Student: Which surface of the target, a DUF397 domain-containing protein from Actinomycetes, does this nanobody cover?

The target sequence is: MDTDIRSADRPDVRPGRSVAADSLGPLPWRKSRASGAGNCVELAPVADGVVAVRHSQDPHGPALIYSAAEIAAFVAGAKDGEFDDLLA

The starting nanobody is: EVQLVESGGRLVRTGGSLRLSCAASGFTFSKYNMGWFRQAPGKEREVVAAISFLGDSTWHADSVKGRFTISRDNAKNTVYLQMNSLKPEDTAVYYCAANGVDRSTRLLTYYWGQGTQVTVSS

Predicted starting complex, target first:
Amino acid sequence: MDTDIRSADRPDVRPGRSVAADSLGPLPWRKSRASGAGNCVELAPVADGVVAVRHSQDPHGPALIYSAAEIAAFVAGAKDGEFDDLLA
Amino acid sequence: EVQLVESGGRLVRTGGSLRLSCAASGFTFSKYNMGWFRQAPGKEREVVAAISFLGDSTWHADSVKGRFTISRDNAKNTVYLQMNSLKPEDTAVYYCAANGVDRSTRLLTYYWGQGTQVTVSS
Repeated sequence: MDTDIRSADRPDVRPGRSVAADSLGPLPWRKSRASGAGNCVELAPVADGVVAVRHSQDPHGPALIYSAAEIAAFVAGAKDGEFDDLLA
Repeated sequence: EVQLVESGGRLVRTGGSLRLSCAASGFTFSKYNMGWFRQAPGKEREVVAAISFLGDSTWHADSVKGRFTISRDNAKNTVYLQMNSLKPEDTAVYYCAANGVDRSTRLLTYYWGQGTQVTVSS
């Protein structure tokens, strides 16, 4: 019957989990405009208050799941230069 | 019962345009990210476009960027894929997909429909 619905495994997307990135289905992954072509950090909304992070070139690799609050704290710290020493 | 019903796939000439539609029911549409993936015979599935549950963020694969545009209408529970400047390599079955988190189980729910065939002739 053409109305059958297919589904993937139901990954646990609570903040703190790591799941296969391709198990999340289509997501609007976003990278910084500062990133060139190729490998980059990408983020996507999974649900209200839940954000996934992945490497752009590893669709079968892990995606890390964070709360929006965790990502907001990271972004605020990055804007203040708190991680710049890691980039030497 | 969750249903995703794709429509609009047909035979078109190279350079032509199509608009695919996907009617969704059985879940709270405005809480789900939507997307399209395609699969041609003998090839791996390719996600071509995605749109966030609020509609404020979109993504398109490099292979279709500038040619395909995803959009959604939450009042009609429908997601669209506008496909312009079609090429023979766009020939595939196109599937509508939905993903979101079930509040009761906190698990991701990821569904896709039966697909609609798009064939682009040279």

Tutor: It covers an arginine-rich loop near the N-terminus, a short helix leading into a proline-containing loop, and a nearby strand. Every structure and change in binding discussed here comes from computation, not measurement. Numbering is sequential along each chain, with no antibody scheme. Each variant is compared with the parent sequence, meaning the best nanobody so far.

Student: What happens with Leu108 to Glu, in CDR3?

Tutor: It gives a large predicted loss. Leu108 rests against the target's Pro11 and Leu24 and shares a backbone hydrogen bond with that proline. The variant cannot be placed reliably, perhaps because burying a charge among those nonpolar side chains is costly.

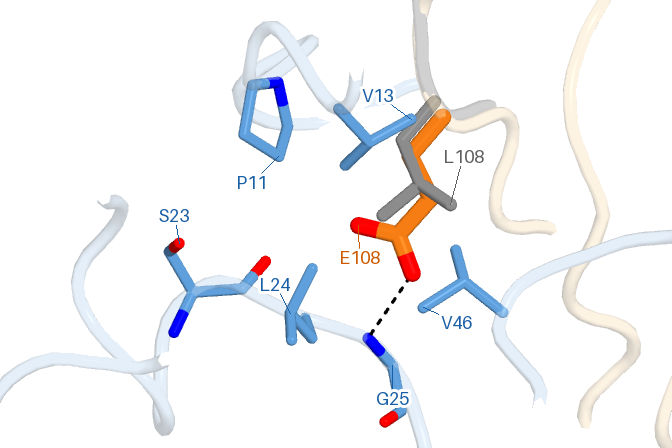
Leu108 to Glu near Pro11 and Leu24, with the old side chain gray, the new one orange and target residues blue. In every panel, a dashed line is a polar contact in that particular model; only those that persist from model to model count as bonds in the text.

Student: And Asn33 to Ile, in CDR1?

Tutor: That is predicted to destabilize the complex. Asn33 touches the target's Leu27 and hydrogen-bonds to the target backbone at Pro45 and Val46. The new arrangement is uncertain, but an isoleucine side chain cannot make those bonds, which likely matters.

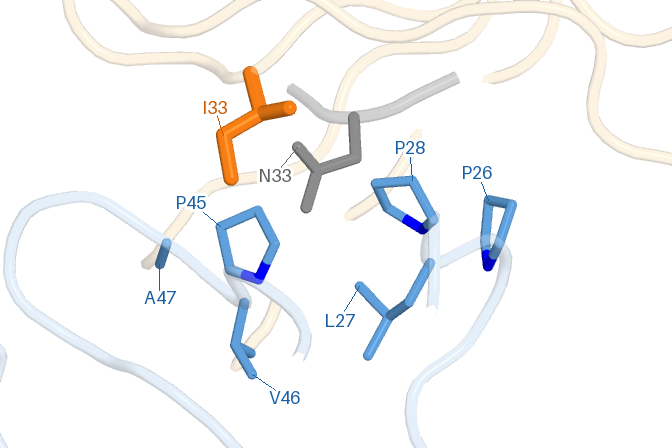
Asn33 to Ile beside the target's Leu27, Pro45 and Val46.

Student: What about Ser57 to Phe in CDR2, with Tyr110 to Gln in CDR3?

Tutor: Predicted binding is about the same, so the parent sequence stays. Phe57 keeps serine's contact with the target's Pro28 and also reaches its Arg30. Gln110 gives up tyrosine's contacts with target Ala8, Gly25 and Pro26, including a backbone bond to Ala8, but hydrogen-bonds to the backbone of target Leu24. The two effects may cancel, or both may be small.

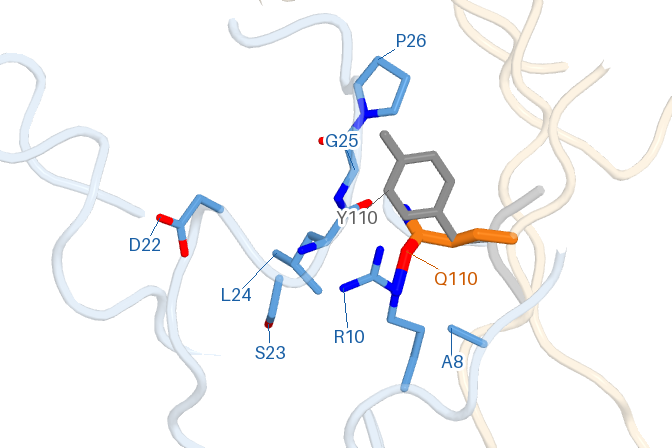
Tyr110 to Gln among the target's Ala8, Leu24, Gly25 and Pro26.

Student: How do Asn99 to Gln and Leu107 to Val fare, both in CDR3?

Tutor: The predicted loss is large, with no dependable bound structure. Asn99 hydrogen-bonds to the target backbone at Leu24 and Pro26, while Leu107 lies against target Arg10 and Asp12. A longer amide could misalign those bonds and a shorter valine could lose contact, but the effects cannot be separated.

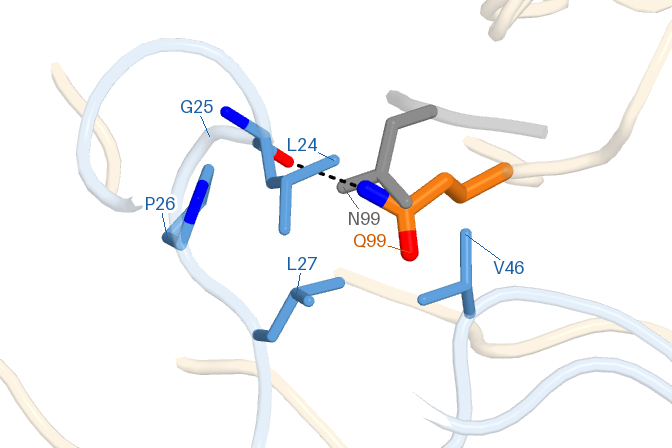
Asn99 to Gln beside the target's Leu24 and Pro26.

Student: Suppose Ser57 to Phe comes with Ala97 to Met, in CDR3?

Tutor: This pair is predicted to destabilize the complex greatly. Ser57 and Ala97 touch the target's Pro28 and Pro26, respectively, and the variant's contacts are unclear. Since Phe57 is tolerated in the earlier pairing, suspicion falls on methionine crowding a space suited to alanine.

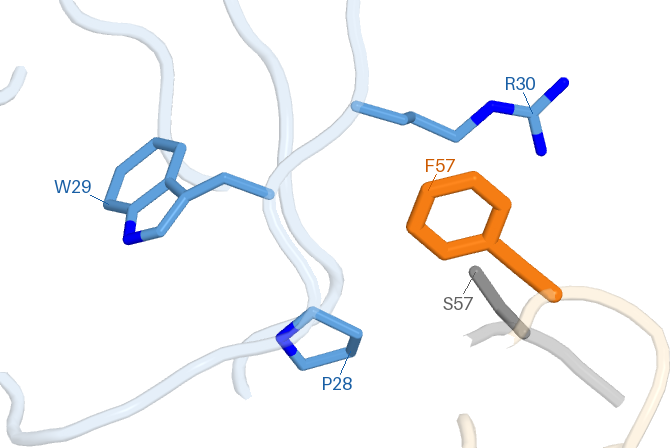
Ser57 to Phe near the target's Pro28, Trp29 and Arg30.

Student: What does Asn99 to Leu do alone?

Tutor: It brings a large predicted loss and leaves the binding geometry unresolved. Leucine is close to asparagine in size but lacks its amide, which suggests that the hydrogen bonds to target Leu24 and Pro26 are what count here.

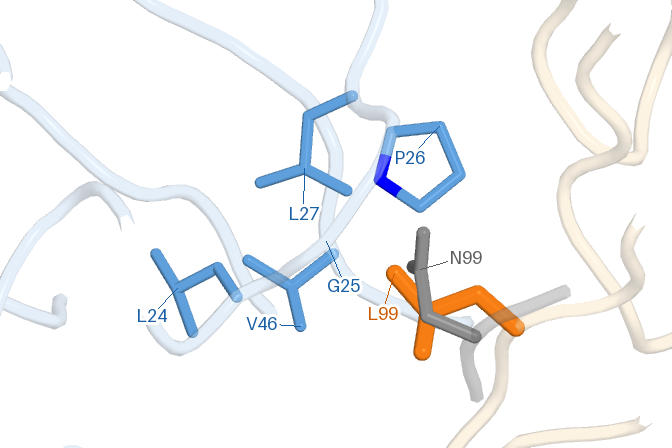
Asn99 to Leu facing the target's Leu24, Gly25 and Pro26.

Student: And Asn99 to Leu together with Tyr110 to Trp?

Tutor: Again there is a large predicted loss. The model cannot say whether tryptophan keeps tyrosine's place against target Ala8, Gly25 and Pro26. Leu99 is damaging by itself, so we learn only that the larger ring does not rescue it.

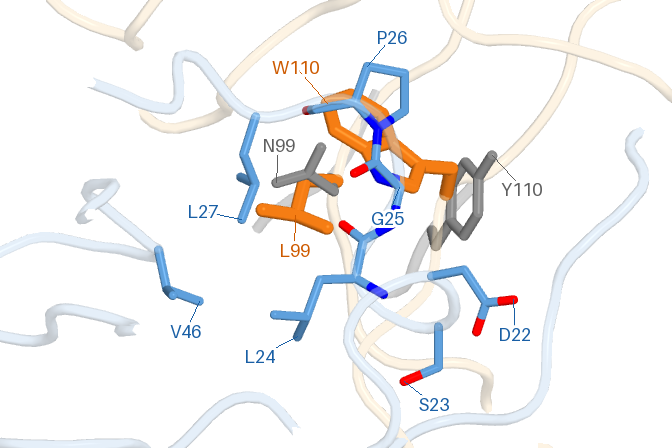
Tyr110 to Trp and Asn99 to Leu, overlaid on the parent's pose near target Leu24, Gly25 and Pro26.

Student: What about Phe53 to Trp in CDR2, with Leu108 to Tyr?

Tutor: That is a predicted gain, and both mutations enter the parent sequence. Trp53 retains contact with target Ala47 and Asp48 and extends to Pro45. Tyr108 still touches target Pro11 and Leu24, adds Val13 and Val46, and trades the backbone bond with Pro11 for a hydrogen bond to Leu24's backbone. The binder's Leu107 loses touch with target Asp12. Broader coverage of nonpolar surface may explain the gain, though neither mutation can take sole credit.

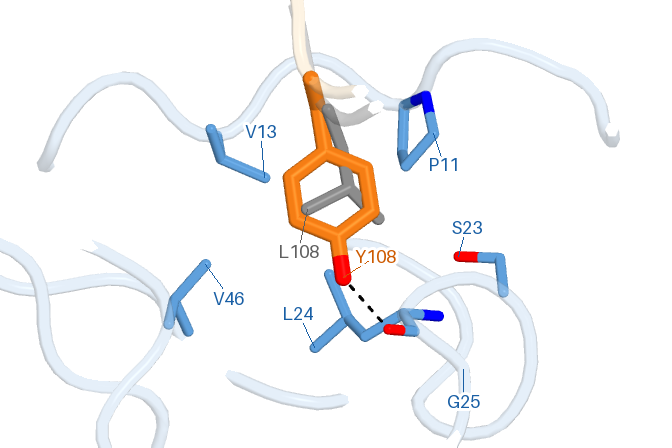
Leu108 to Tyr among the target's Pro11, Val13, Leu24 and Val46.

Student: How does Thr109 to Asp, in CDR3, compare?

Tutor: It is predicted to stabilize the complex and is carried forward. Threonine has no lasting contact with the target, whereas aspartate forms a salt bridge with target Arg10. That new pairing of opposite charges is the likely reason.

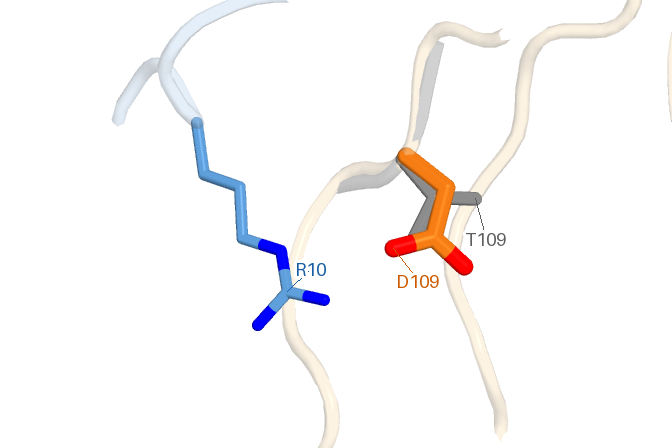
Thr109 to Asp beside the target's Arg10.

Student: What follows from Tyr108 to Leu with Tyr110 to Glu?

Tutor: A large predicted loss. Leu108 regains the backbone bond to target Pro11 but drops the Val46 contact and the bond to Leu24. Glu110 loses the backbone bond to target Ala8 and only grazes Gly25 and Pro26. New contacts from the binder's Phe37, Arg106 and Leu107 do not compensate. A carboxylate is plausibly a poor substitute for a ring lying over glycine and proline, although two positions change here.

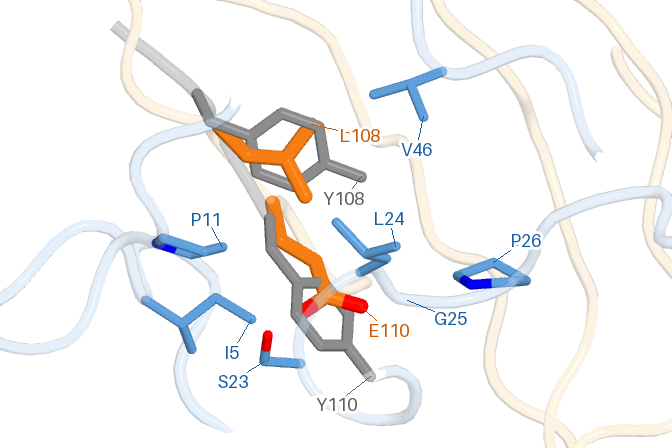
Tyr108 to Leu and Tyr110 to Glu near the target's Pro11, Leu24, Gly25 and Pro26.

Student: And Ala50 to Val, in CDR2?

Tutor: It is predicted to destabilize the complex severely. Ala50 nestles against the target's Pro26, Leu27 and Pro28. No trustworthy placement emerges with valine, probably because there is no room for its two extra methyl groups.

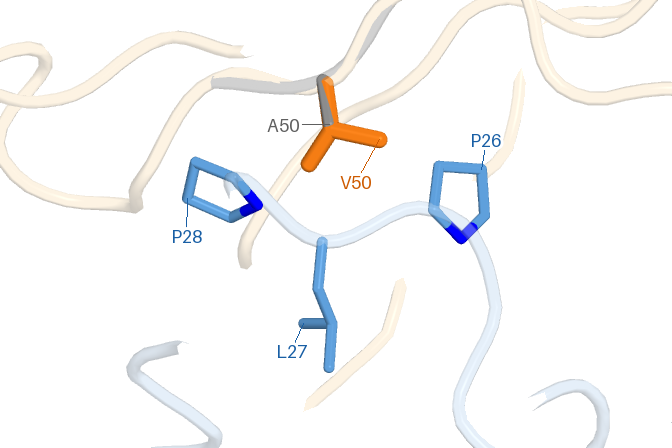
Ala50 to Val, overlaid on the parent's pose against target Pro26, Leu27 and Pro28.

Student: What about Leu107 to Tyr with Tyr111 to Asp, in CDR3?

Tutor: Together they produce a large predicted loss. In the parent sequence, Leu107 touches target Arg10, and Tyr111 covers target Ile5 and Ser7. The new contacts are uncertain, so added bulk at 107, the missing ring at 111, or both could be responsible.

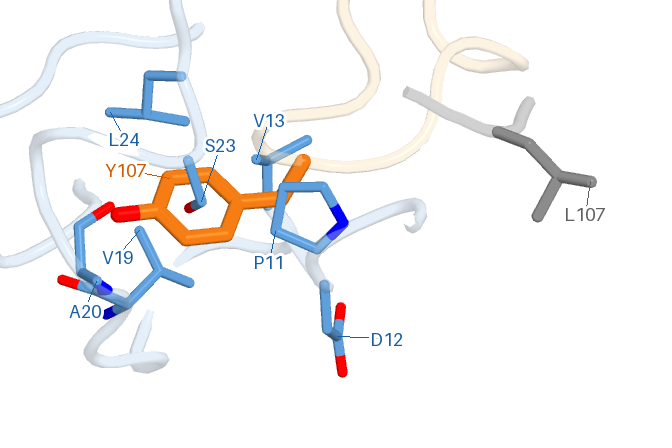
Leu107 to Tyr, overlaid on the parent's pose near target Pro11, Asp12 and Val13.

Student: Suppose Arg106 to Glu, in CDR3, accompanies Tyr108 to Leu?

Tutor: The result is a predicted gain, and this variant becomes the parent sequence. Arg106 has no steady partner beforehand, while Glu106 lies against target Arg14 and pairs backbones with target Val13. Leu108 again bonds to target Pro11 and touches Val13 and Leu24. Elsewhere in the binder, Val101 meets target Val13, Asp102 forms a salt bridge with target Arg10, and Arg103 bonds to the backbone of target Asp48, though Asn33 loses its bond to target Pro45. Removing a positive charge near the target's arginines may help CDR3 settle, but neither mutation is isolated.

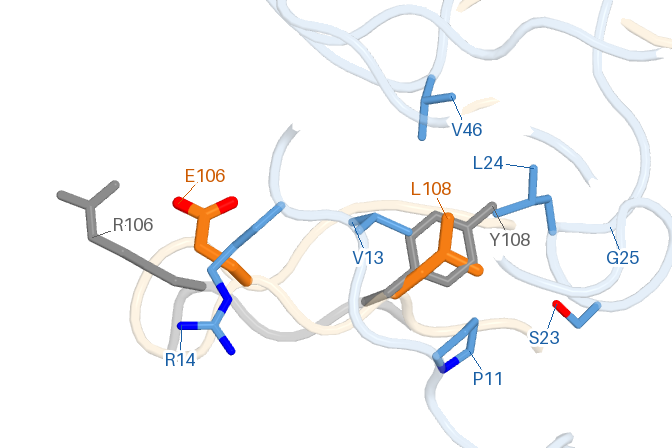
Tyr108 to Leu and Arg106 to Glu near the target's Pro11, Val13, Arg14 and Leu24.

Student: How about Glu106 to Gly with Tyr110 to Glu?

Tutor: These are predicted to destabilize the complex greatly. Gly106 keeps the backbone bond to target Val13 but loses Arg14. Glu110 loses the bond to target Ala8 and merely skims the surface, while the binder's Asn99 lets go of target Leu24 and its Tyr111 of target Ser7. Both variants containing Glu110 fare badly, which points toward that mutation without proving it.

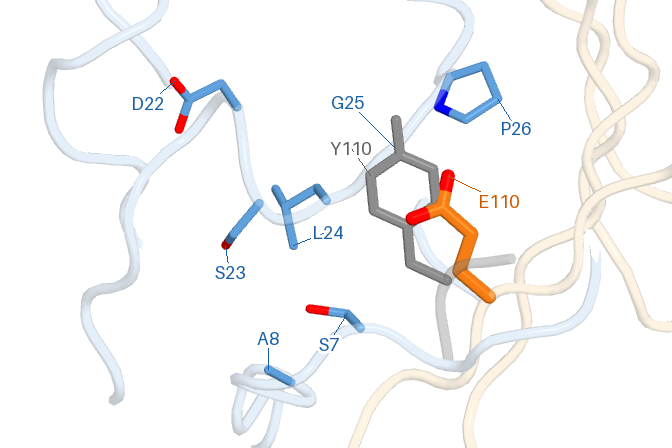
Tyr110 to Glu among the target's Ser7, Ala8, Gly25 and Pro26.

Student: What happens with Trp53 to Phe and Asp109 to Glu?

Tutor: There is a predicted loss. Phe53 no longer reaches target Pro45. Glu109 keeps the salt bridge to target Arg10, but the binder's Asp102 loses its own, and Arg103 loses its bond to target Asp48. Either the smaller ring or the longer acid might account for it.

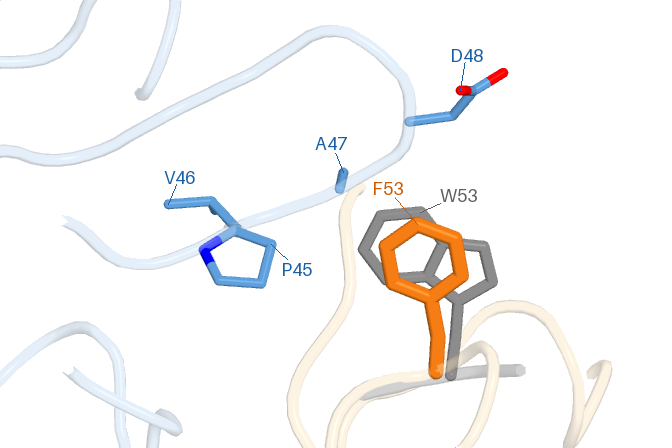
Trp53 to Phe beside the target's Pro45, Ala47 and Asp48.

Student: And Glu106 to Tyr?

Tutor: Predicted binding is essentially unchanged, so glutamate stays. Tyr106 keeps the backbone bond to target Val13 and leans on Val13, Arg14 and Pro15, while the binder's Thr105 gains a hydrogen bond to target Arg14. A negative charge at 106 therefore seems unnecessary.

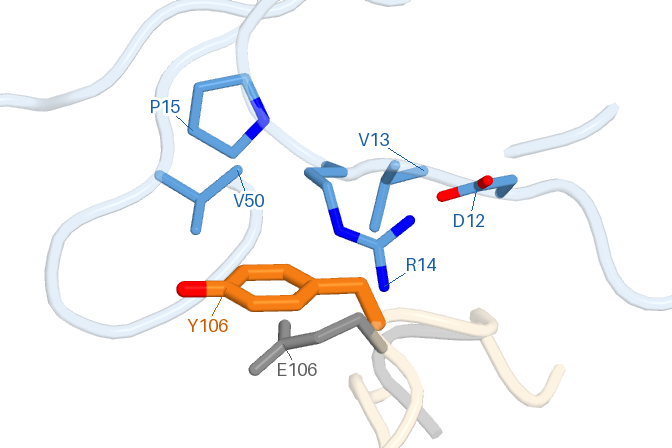
Glu106 to Tyr near the target's Val13, Arg14 and Pro15.

Student: Which design is best overall?

Tutor: The one carrying Phe53 to Trp, Arg106 to Glu and Thr109 to Asp, with position 108 back at leucine. It shows a large predicted gain over the start, and its interface is modelled with confidence.

Its sequence is: EVQLVESGGRLVRTGGSLRLSCAASGFTFSKYNMGWFRQAPGKEREVVAAISWLGDSTWHADSVKGRFTISRDNAKNTVYLQMNSLKPEDTAVYYCAANGVDRSTELLDYYWGQGTQVTVSS

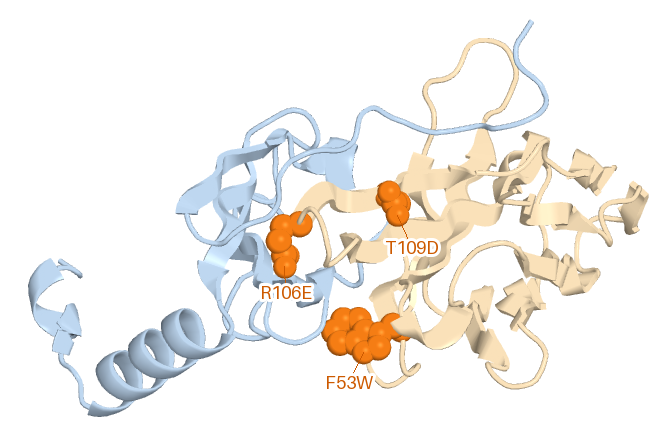
The whole final complex, with the target pale blue, the binder pale orange and side chains that differ from the start as orange spheres.

Student: So what does this target want from a binder?

Tutor: The predictions favor a close fit around the target's Leu24 to Pro28. On the binder, that means alanine at 50 and probably 97, asparagines at 33 and 99 to bond with the target backbone, and tyrosine at 110, although glutamine is tolerated there alongside Phe57. They also favor leucine or tyrosine at 108 against target Pro11 and Leu24 and, on evidence from paired mutations, tryptophan at 53 along the target's strand.

Along the target's arginine-rich loop, the favored design makes backbone hydrogen bonds from binder positions 106, 108, 110 and 112 and offers Asp109 to target Arg10, with glutamate or tyrosine serving about equally at 106. The predictions argue against extra bulk at 50, nonpolar replacements for the two asparagines, and acids at 108 and probably 110. Negative charge appears useful where it meets an arginine and costly where the target presents a nonpolar surface.